A binding site made of helices and loops poses a mixed chemical problem. Nonpolar surfaces can be buried with a gain in stability, but the amides, hydroxyls and charged groups among them give up water when covered and need new partners in return. The site considered here belonged to a DUF3168 domain-containing protein from Bacillota, and the binder was a nanobody. All structures and binding effects described here were predicted by computation, and none was measured.

Target sequence: MINKVYSILKALNIPVKYMLRPELNSKNKIVASYHFFSEGYETYGDGKGKEFGGSLQVDIFSTVDYTSIVDQTMFLLESNGFRLADSRDSFDSLNANTQYYQKTMVFNYIESGVQNGSKN

Starting nanobody: EVQLQESGGGLVQAGGSLRLSCAASGSISSYDVLGWYRQAPGKQREVVAVIYSDGDTVYVDSVKGRFTISRDNAKNTVYLQMNSLKPEDTAVYYCNVATTSTPEPGEWGKGTLVTVSS

Folding the sequences together gives this model.
Amino acid sequence: MINKVYSILKALNIPVKYMLRPELNSKNKIVASYHFFSEGYETYGDGKGKEFGGSLQVDIFSTVDYTSIVDQTMFLLESNGFRLADSRDSFDSLNANTQYYQKTMVFNYIESGVQNGSKN
Amino acid sequence: EVQLQESGGGLVQAGGSLRLSCAASGSISSYDVLGWYRQAPGKQREVVAVIYSDGDTVYVDSVKGRFTISRDNAKNTVYLQMNSLKPEDTAVYYCNVATTSTPEPGEWGKGTLVTVSS
Repeated sequence: MINKVYSILKALNIPVKYMLRPELNSKNKIVASYHFFSEGYETYGDGKGKEFGGSLQVDIFSTVDYTSIVDQTMFLLESNGFRLADSRDSFDSLNANTQYYQKTMVFNYIESGVQNGSKN
Repeated sequence: EVQLQESGGGLVQAGGSLRLSCAASGSISSYDVLGWYRQAPGKQREVVAVIYSDGDTVYVDSVKGRFTISRDNAKNTVYLQMNSLKPEDTAVYYCNVATTSTPEPGEWGKGTLVTVSS
């Protein structure tokens, strides 16, 4: 799952890291991180089976307009079997003179609905 | 890093077709993600279509069923077949390639202009 999400997010053509935020600087003005939580088996709505799944959090950090990157992130993940469950904006400081925007997106997934990254 | 050159753009009437080509200076067989992107006037660049190393493809809803991304590893070329073109498809089209073995984003080329008249 880690490698699959990394491959999906590489299409954004921005720095991406698992668990860690890539450095925001004058060269890298939009960056992403991702991690997983609430992993486990879920019962289908029909009550017949259990599937392994969880939640994916993707954070976009930016010192510039990030609207297009956020829309593309949602598109890429939803096209690969992730379902957007929540999103929120925040604003914070890197240091006394530099601020950034953050978009947090949470996607729910079931592993059988996401393609295996080891094909080919 | 390979160098990429987009071509095949031009002026076409609505309903027409174009085939875009993205020629690479070296092998593309080791790249995990190949994509076509577009930037309309006054807008940010957006993803249009992606082909992954496993052969899976993804298309933005506005082009689904009309556009087809493909790759030819022997020619080191990525293609975008664009059918049933609409005026809203007017943009500069860019290609890019990425590998999960390196963290650096790819550089953008000059692109190729597609103009669709009504």

Numbering ran sequentially along each chain and followed no antibody scheme. In the starting model, the nanobody's CDR3 loop lay across the target's helical Tyr6, Ser7 and Lys10 and the loop from Asn13 to Pro15. CDR2 and the framework reached a second helical stretch, including the target's Gln72 and Phe75. Each trial made one mutation in the working design, meaning the best nanobody up to that point, and was judged against it.

Trial 1 made Thr100Ile in CDR3, which was predicted to stabilize the complex. Threonine had rested against the target's Tyr6 and Ser7, and isoleucine kept those contacts while reaching Asn3. Both side chains are branched, but isoleucine offers hydrocarbon in place of a hydroxyl, which may have suited the tyrosine ring. Other contacts shifted too: the binder's Tyr52 gained a hydrogen bond to the target's Asn80, Val50 left the target's Ala11, and Asp56 lost its salt bridge to the target's Lys119. The gain therefore could not be assigned to local packing alone. Ile100 entered the working design.

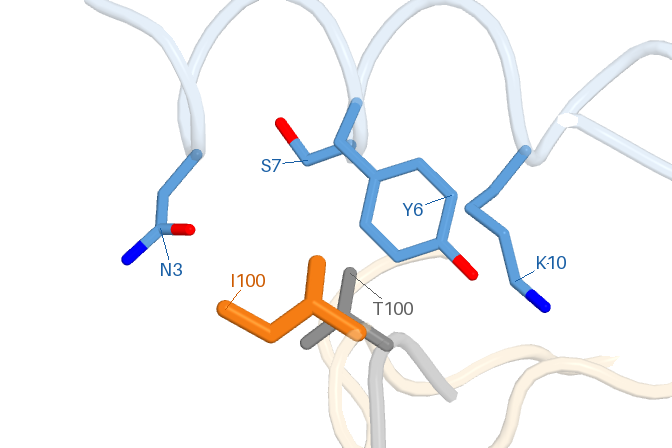
Thr100Ile beside Asn3, Tyr6, Ser7 and Lys10, with the old side chain gray, the new one orange and target residues blue. Here and below, any dashes link polar atoms that lie close in one sampled model; the text follows the consensus of the predictions, so the two can differ.

In trial 2, Asp54Asn in CDR2 made the modelled interaction stronger. Asp54 had begun in a salt bridge with the target's Lys4, but by now only grazed it. Asparagine lay against Gly117 in the target's C-terminal tail. Since the two side chains are almost the same shape, the likely benefit was the removal of a negative charge that lacked a firm partner. Asn54 was carried forward.

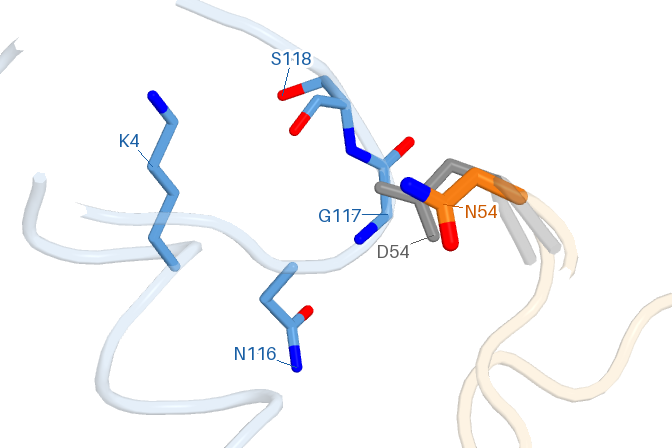
Asp54Asn with the target's Lys4, Asn116, Gly117 and Ser118.

Trial 3, Asn54Gly, yielded a binder predicted to grip the target about as firmly. The contact with the target's Gly117 disappeared, as did one between the binder's Glu46 and the target's Gln72. That the side chain could go entirely suggested that asparagine's own contact was worth little. The working design kept Asn54.

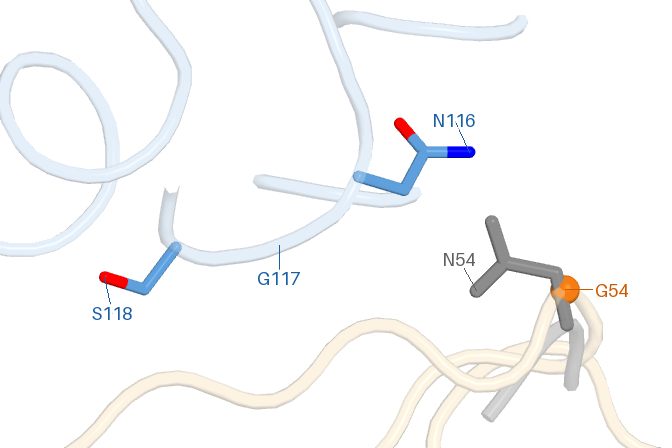
Asn54Gly with the target's Asn116, Gly117 and Ser118.

For the Val50Arg variant of trial 4, the interface was predicted to bind far worse. This CDR2 valine had only brushed the target's Ala11 and Leu76, and with arginine no reliable arrangement of the complex emerged. A long, charged side chain probably found neither room nor a partner among these nonpolar neighbours. Val50 stayed.

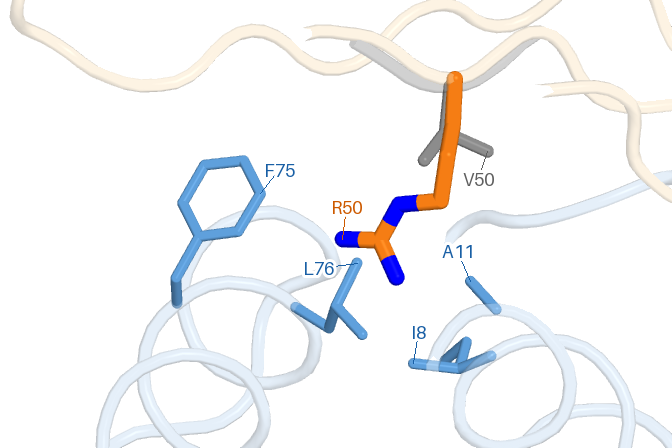
Val50Arg laid onto the earlier design's pose, near the target's Ile8, Ala11, Phe75 and Leu76.

Trial 5 tried Ser53Asp in CDR2, and computed binding dropped. Serine had made no lasting contact, and aspartate came only to the edge of the target's Gly117 and Ser118. As at position 54, a carboxylate near the tail may have cost more than it earned. The mutation was dropped.

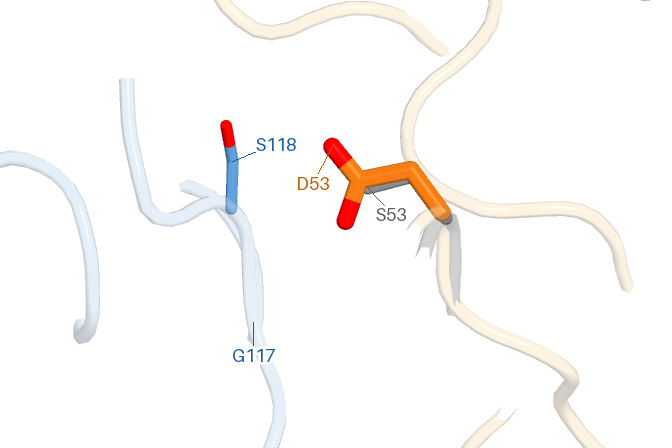
Ser53Asp with the target's Gly117 and Ser118.

Trial 6 evaluated Pro103Met in CDR3, which hurt predicted binding. The proline's backbone had formed a hydrogen bond with the target's Lys10. Methionine instead leaned on the target's Tyr6 and Lys17, and the backbone of the binder's Thr102 gained a hydrogen bond to Tyr6. These new contacts apparently did not repay the lost bond, or perhaps the lost stiffness of the proline ring. Pro103 was retained.

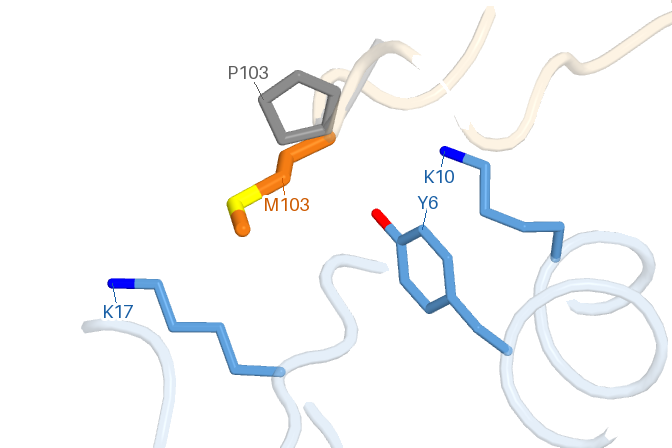
Pro103Met with the target's Tyr6, Lys10 and Lys17.

In trial 7, Tyr52Met in CDR2 was predicted to destabilize the complex severely. Tyrosine had hydrogen-bonded to the target's Asn80 and pressed against Asn116, whereas the methionine variant could not be placed on the target with confidence. Methionine has neither a hydroxyl nor a rigid, flat ring, and either loss could have mattered. Tyr52 remained.

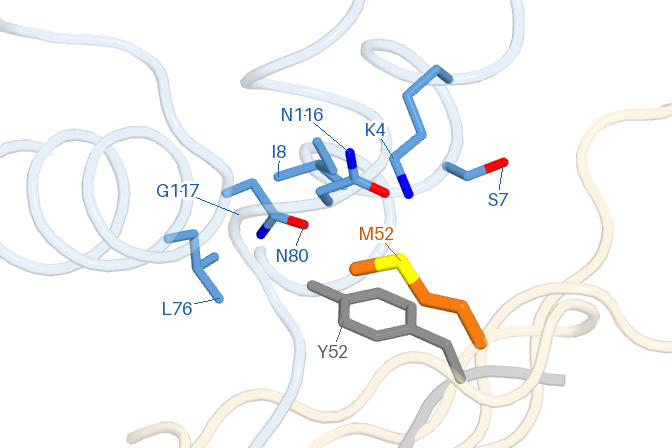
Tyr52Met among the target's Lys4, Ser7, Ile8, Leu76, Asn80, Asn116 and Gly117.

Tyr59Trp, the CDR2 mutation of trial 8, made the modelled interaction much weaker. Both aromatic side chains merely skimmed the target's Phe75, so the contacts did not explain the result. The larger ring may have disturbed the nanobody itself, where the flanking Val58 and Val60 met that phenylalanine. The working design was unchanged.

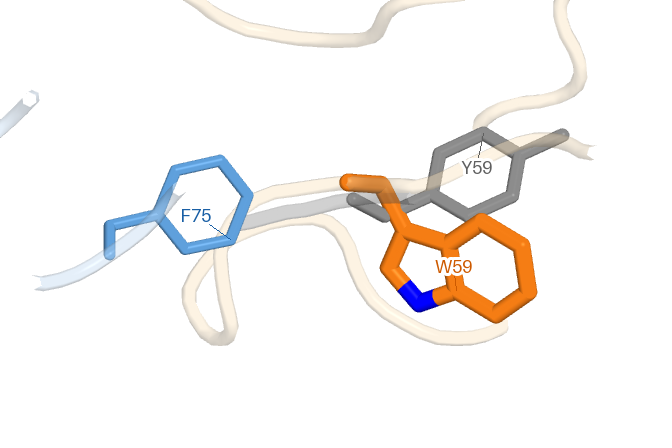
Tyr59Trp with the target's Phe75.

Trial 9, Ser53Tyr, gave a binder expected to hold the target about as firmly as the working design did. Neither residue engaged the target consistently, although the binder's Glu46 again lost touch with the target's Gln72. Position 53 thus tolerated a large neutral side chain, which pointed to charge rather than size as the trouble with aspartate. Ser53 was kept.

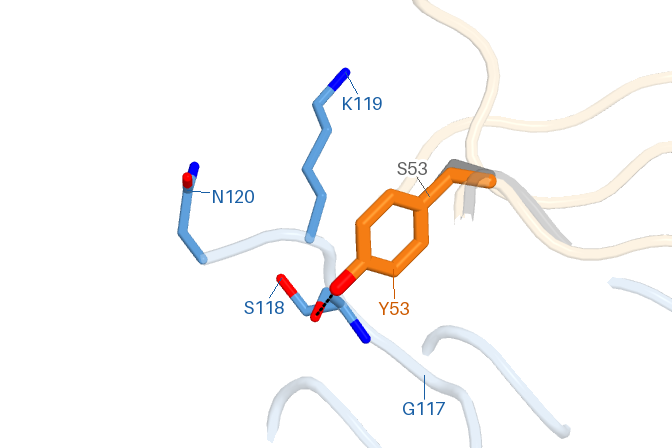
Ser53Tyr with the target's Gly117, Ser118, Lys119 and Asn120.

With Val33Tyr in CDR1, tested in trial 10, the interface bound far worse in the model. Valine had fitted against the target's Ser7 and Ala11, and tyrosine left the complex without a dependable pose. Such small residues let a binder come close to the helix, and an aromatic ring probably obstructed that approach. Val33 stayed.

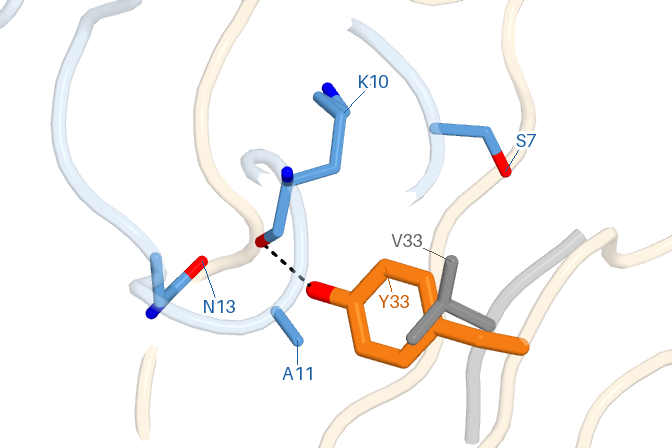
Val33Tyr with the target's Ser7, Lys10, Ala11 and Asn13.

Trial 11 tried Asn54Lys, and predicted binding held about steady. Lysine gave up the contact with the target's Gly117 and formed no persistent replacement. Asparagine, glycine and lysine differ greatly, yet performed alike here, and what they shared was the absence of a negative charge. Asn54 remained.

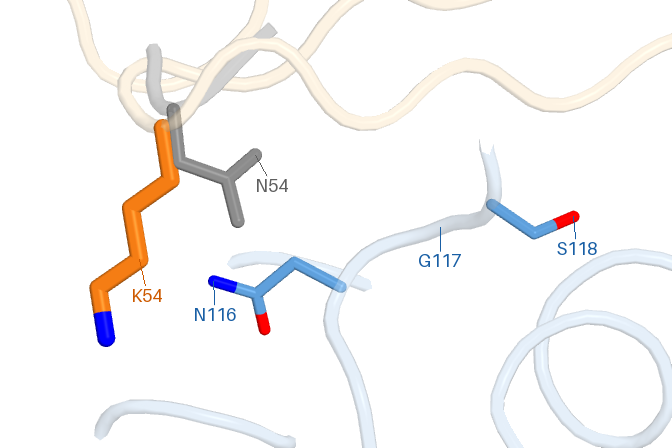
Asn54Lys with the target's Asn116, Gly117 and Ser118.

Trial 12 evaluated Ala98Leu in CDR3, which helped computed binding. Leucine lay against the target's Lys10, as alanine had, and the binder's Val33 now touched that lysine too, while Glu46 lost its contact with the target's Gln72. Lysine carries its charge at the end of a hydrocarbon chain, and the larger leucine plausibly covered more of that chain. Leu98 joined the working design.

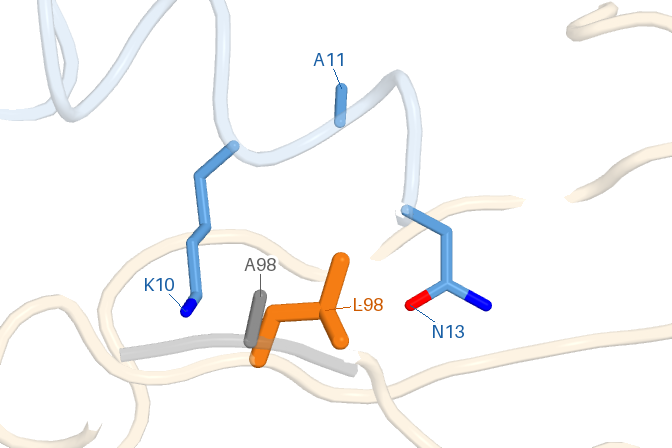
Ala98Leu with the target's Lys10, Ala11 and Asn13.

In trial 13, Asp56Asn in CDR2 left the predicted stability of the complex essentially unchanged. Aspartate had been in marginal contact with the target's Gln115 and Asn116, and asparagine formed a hydrogen bond to the backbone of Asn116. An exposed hydrogen bond often just replaces one to water, which could explain the lack of gain. Removing a charge near the tail was evidently not always useful, and Asp56 was kept.

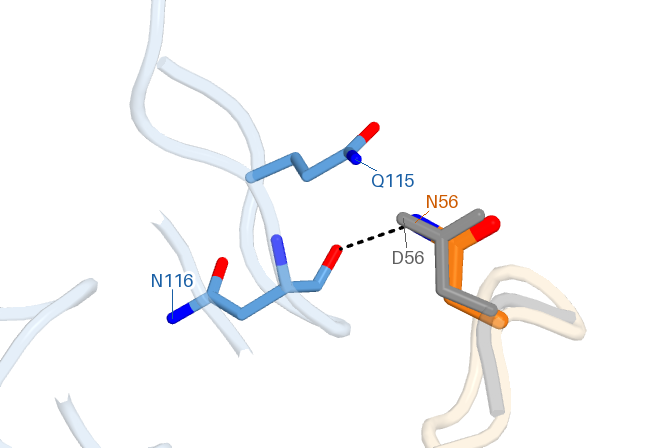
Asp56Asn with the target's Gln115 and Asn116.

Trial 14 restored an original residue with Asn54Asp, and the modelled interaction became far weaker. Asparagine was by then only lightly touching the target's Asn116, yet the aspartate variant had no convincing pose. So faint a contact could hardly account for the loss, which again suggested that negative charge was unwelcome at this position. Asn54 stayed.

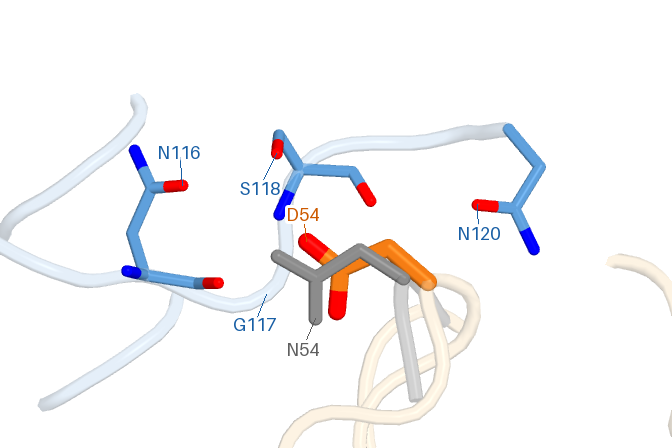
Asn54Asp laid onto the earlier design's pose, near the target's Asn116, Gly117, Ser118 and Asn120.

Trial 15, Asn96Asp at the base of CDR3, yielded a binder predicted to grip much less firmly. Asparagine had just reached the target's Asn13, and with aspartate the position of the binder became uncertain. The swap removed a hydrogen bond donor and added a charge where it may have been partly buried, though the sparse contacts did not settle the cause. Asn96 was retained.

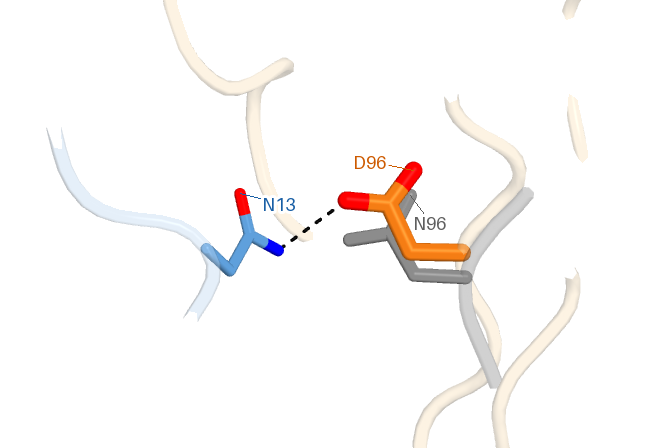
Asn96Asp with the target's Asn13.

For the Ile100Thr variant of trial 16, the interface was predicted to bind much as before. Threonine met the target's Tyr6 and Ser7 just as isoleucine did, while the binder's Val50 regained the target's Ala11 and Leu98 reached its Asn13. Undoing the mutation of trial 1 thus cost nothing evident once Asn54 and Leu98 were present, so its benefit seemed to depend on the surrounding sequence. Ile100 remained.

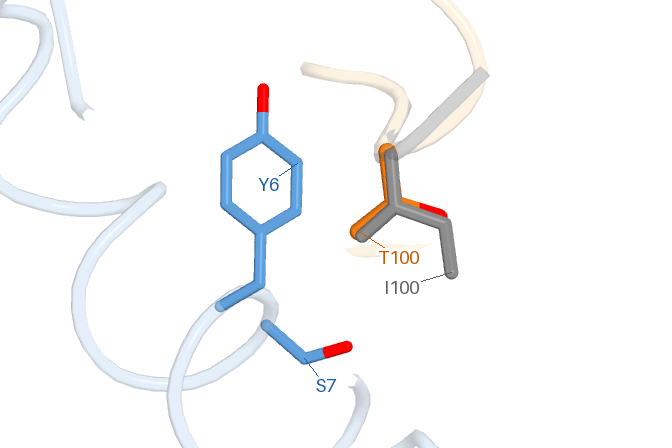
Ile100Thr with the target's Tyr6 and Ser7.

Trial 17 tried Pro105Ser in CDR3, and computed binding fell sharply. Proline had nestled against the target's Asn13, Ile14 and Pro15, whereas serine kept no stable contact, and the binder's Val33 also lost the target's Ser7. The ring probably supplied both a nonpolar surface for this target loop and a restraint on the shape of CDR3. Pro105 was kept.

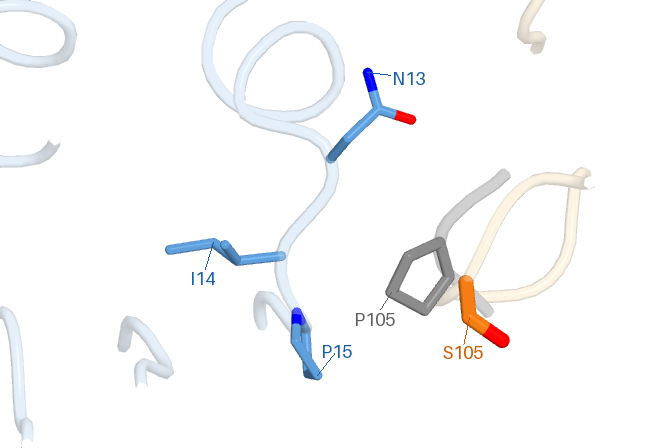
Pro105Ser with the target's Asn13, Ile14 and Pro15.

The best design overall was the one reached in trial 12, Asp54Asn/Ala98Leu/Thr100Ile. It was predicted to bind far better than the starting nanobody, and its interface was modelled with confidence.

Final nanobody: EVQLQESGGGLVQAGGSLRLSCAASGSISSYDVLGWYRQAPGKQREVVAVIYSNGDTVYVDSVKGRFTISRDNAKNTVYLQMNSLKPEDTAVYYCNVLTISTPEPGEWGKGTLVTVSS

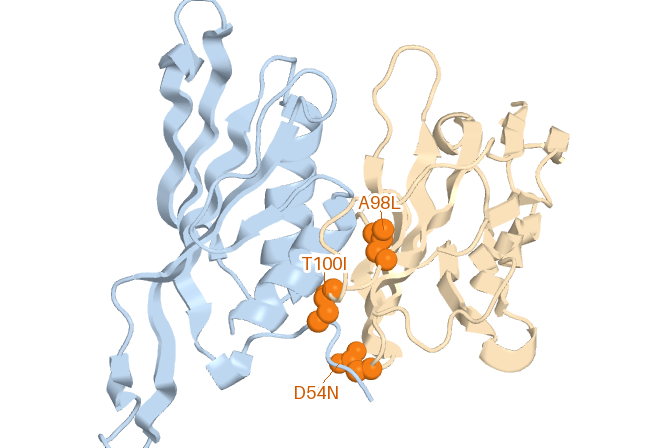
The whole final complex, with the target pale blue, the binder pale orange and the side chains that differ from the start as orange spheres.

Taken together, the predictions favored a binder that closely surrounded the target's Lys10, with nonpolar Leu98 and compact Val33 against it and the backbones of Thr99, Thr102 and Glu104 hydrogen-bonded to it. They favored proline at binder position 105 for the target's Asn13 to Pro15 loop, proline at 103, and tyrosine at 52 to pair with the target's Asn80. Position 100 accepted either isoleucine or threonine against the target's Tyr6 and Ser7. The binder's Val47, Val58 and Val60 covered the target's Phe75, and its Tyr37 bonded to the backbone of the target's Ala11, although no trial tested these four positions.

The predictions disfavored aspartate at binder positions 53, 54 and 96, a bulky ring at 33, a long charged side chain at 50, and tryptophan in place of Tyr59. Near the target's tail, they rewarded leaving negative charge off positions 53 and 54 more than adding contacts.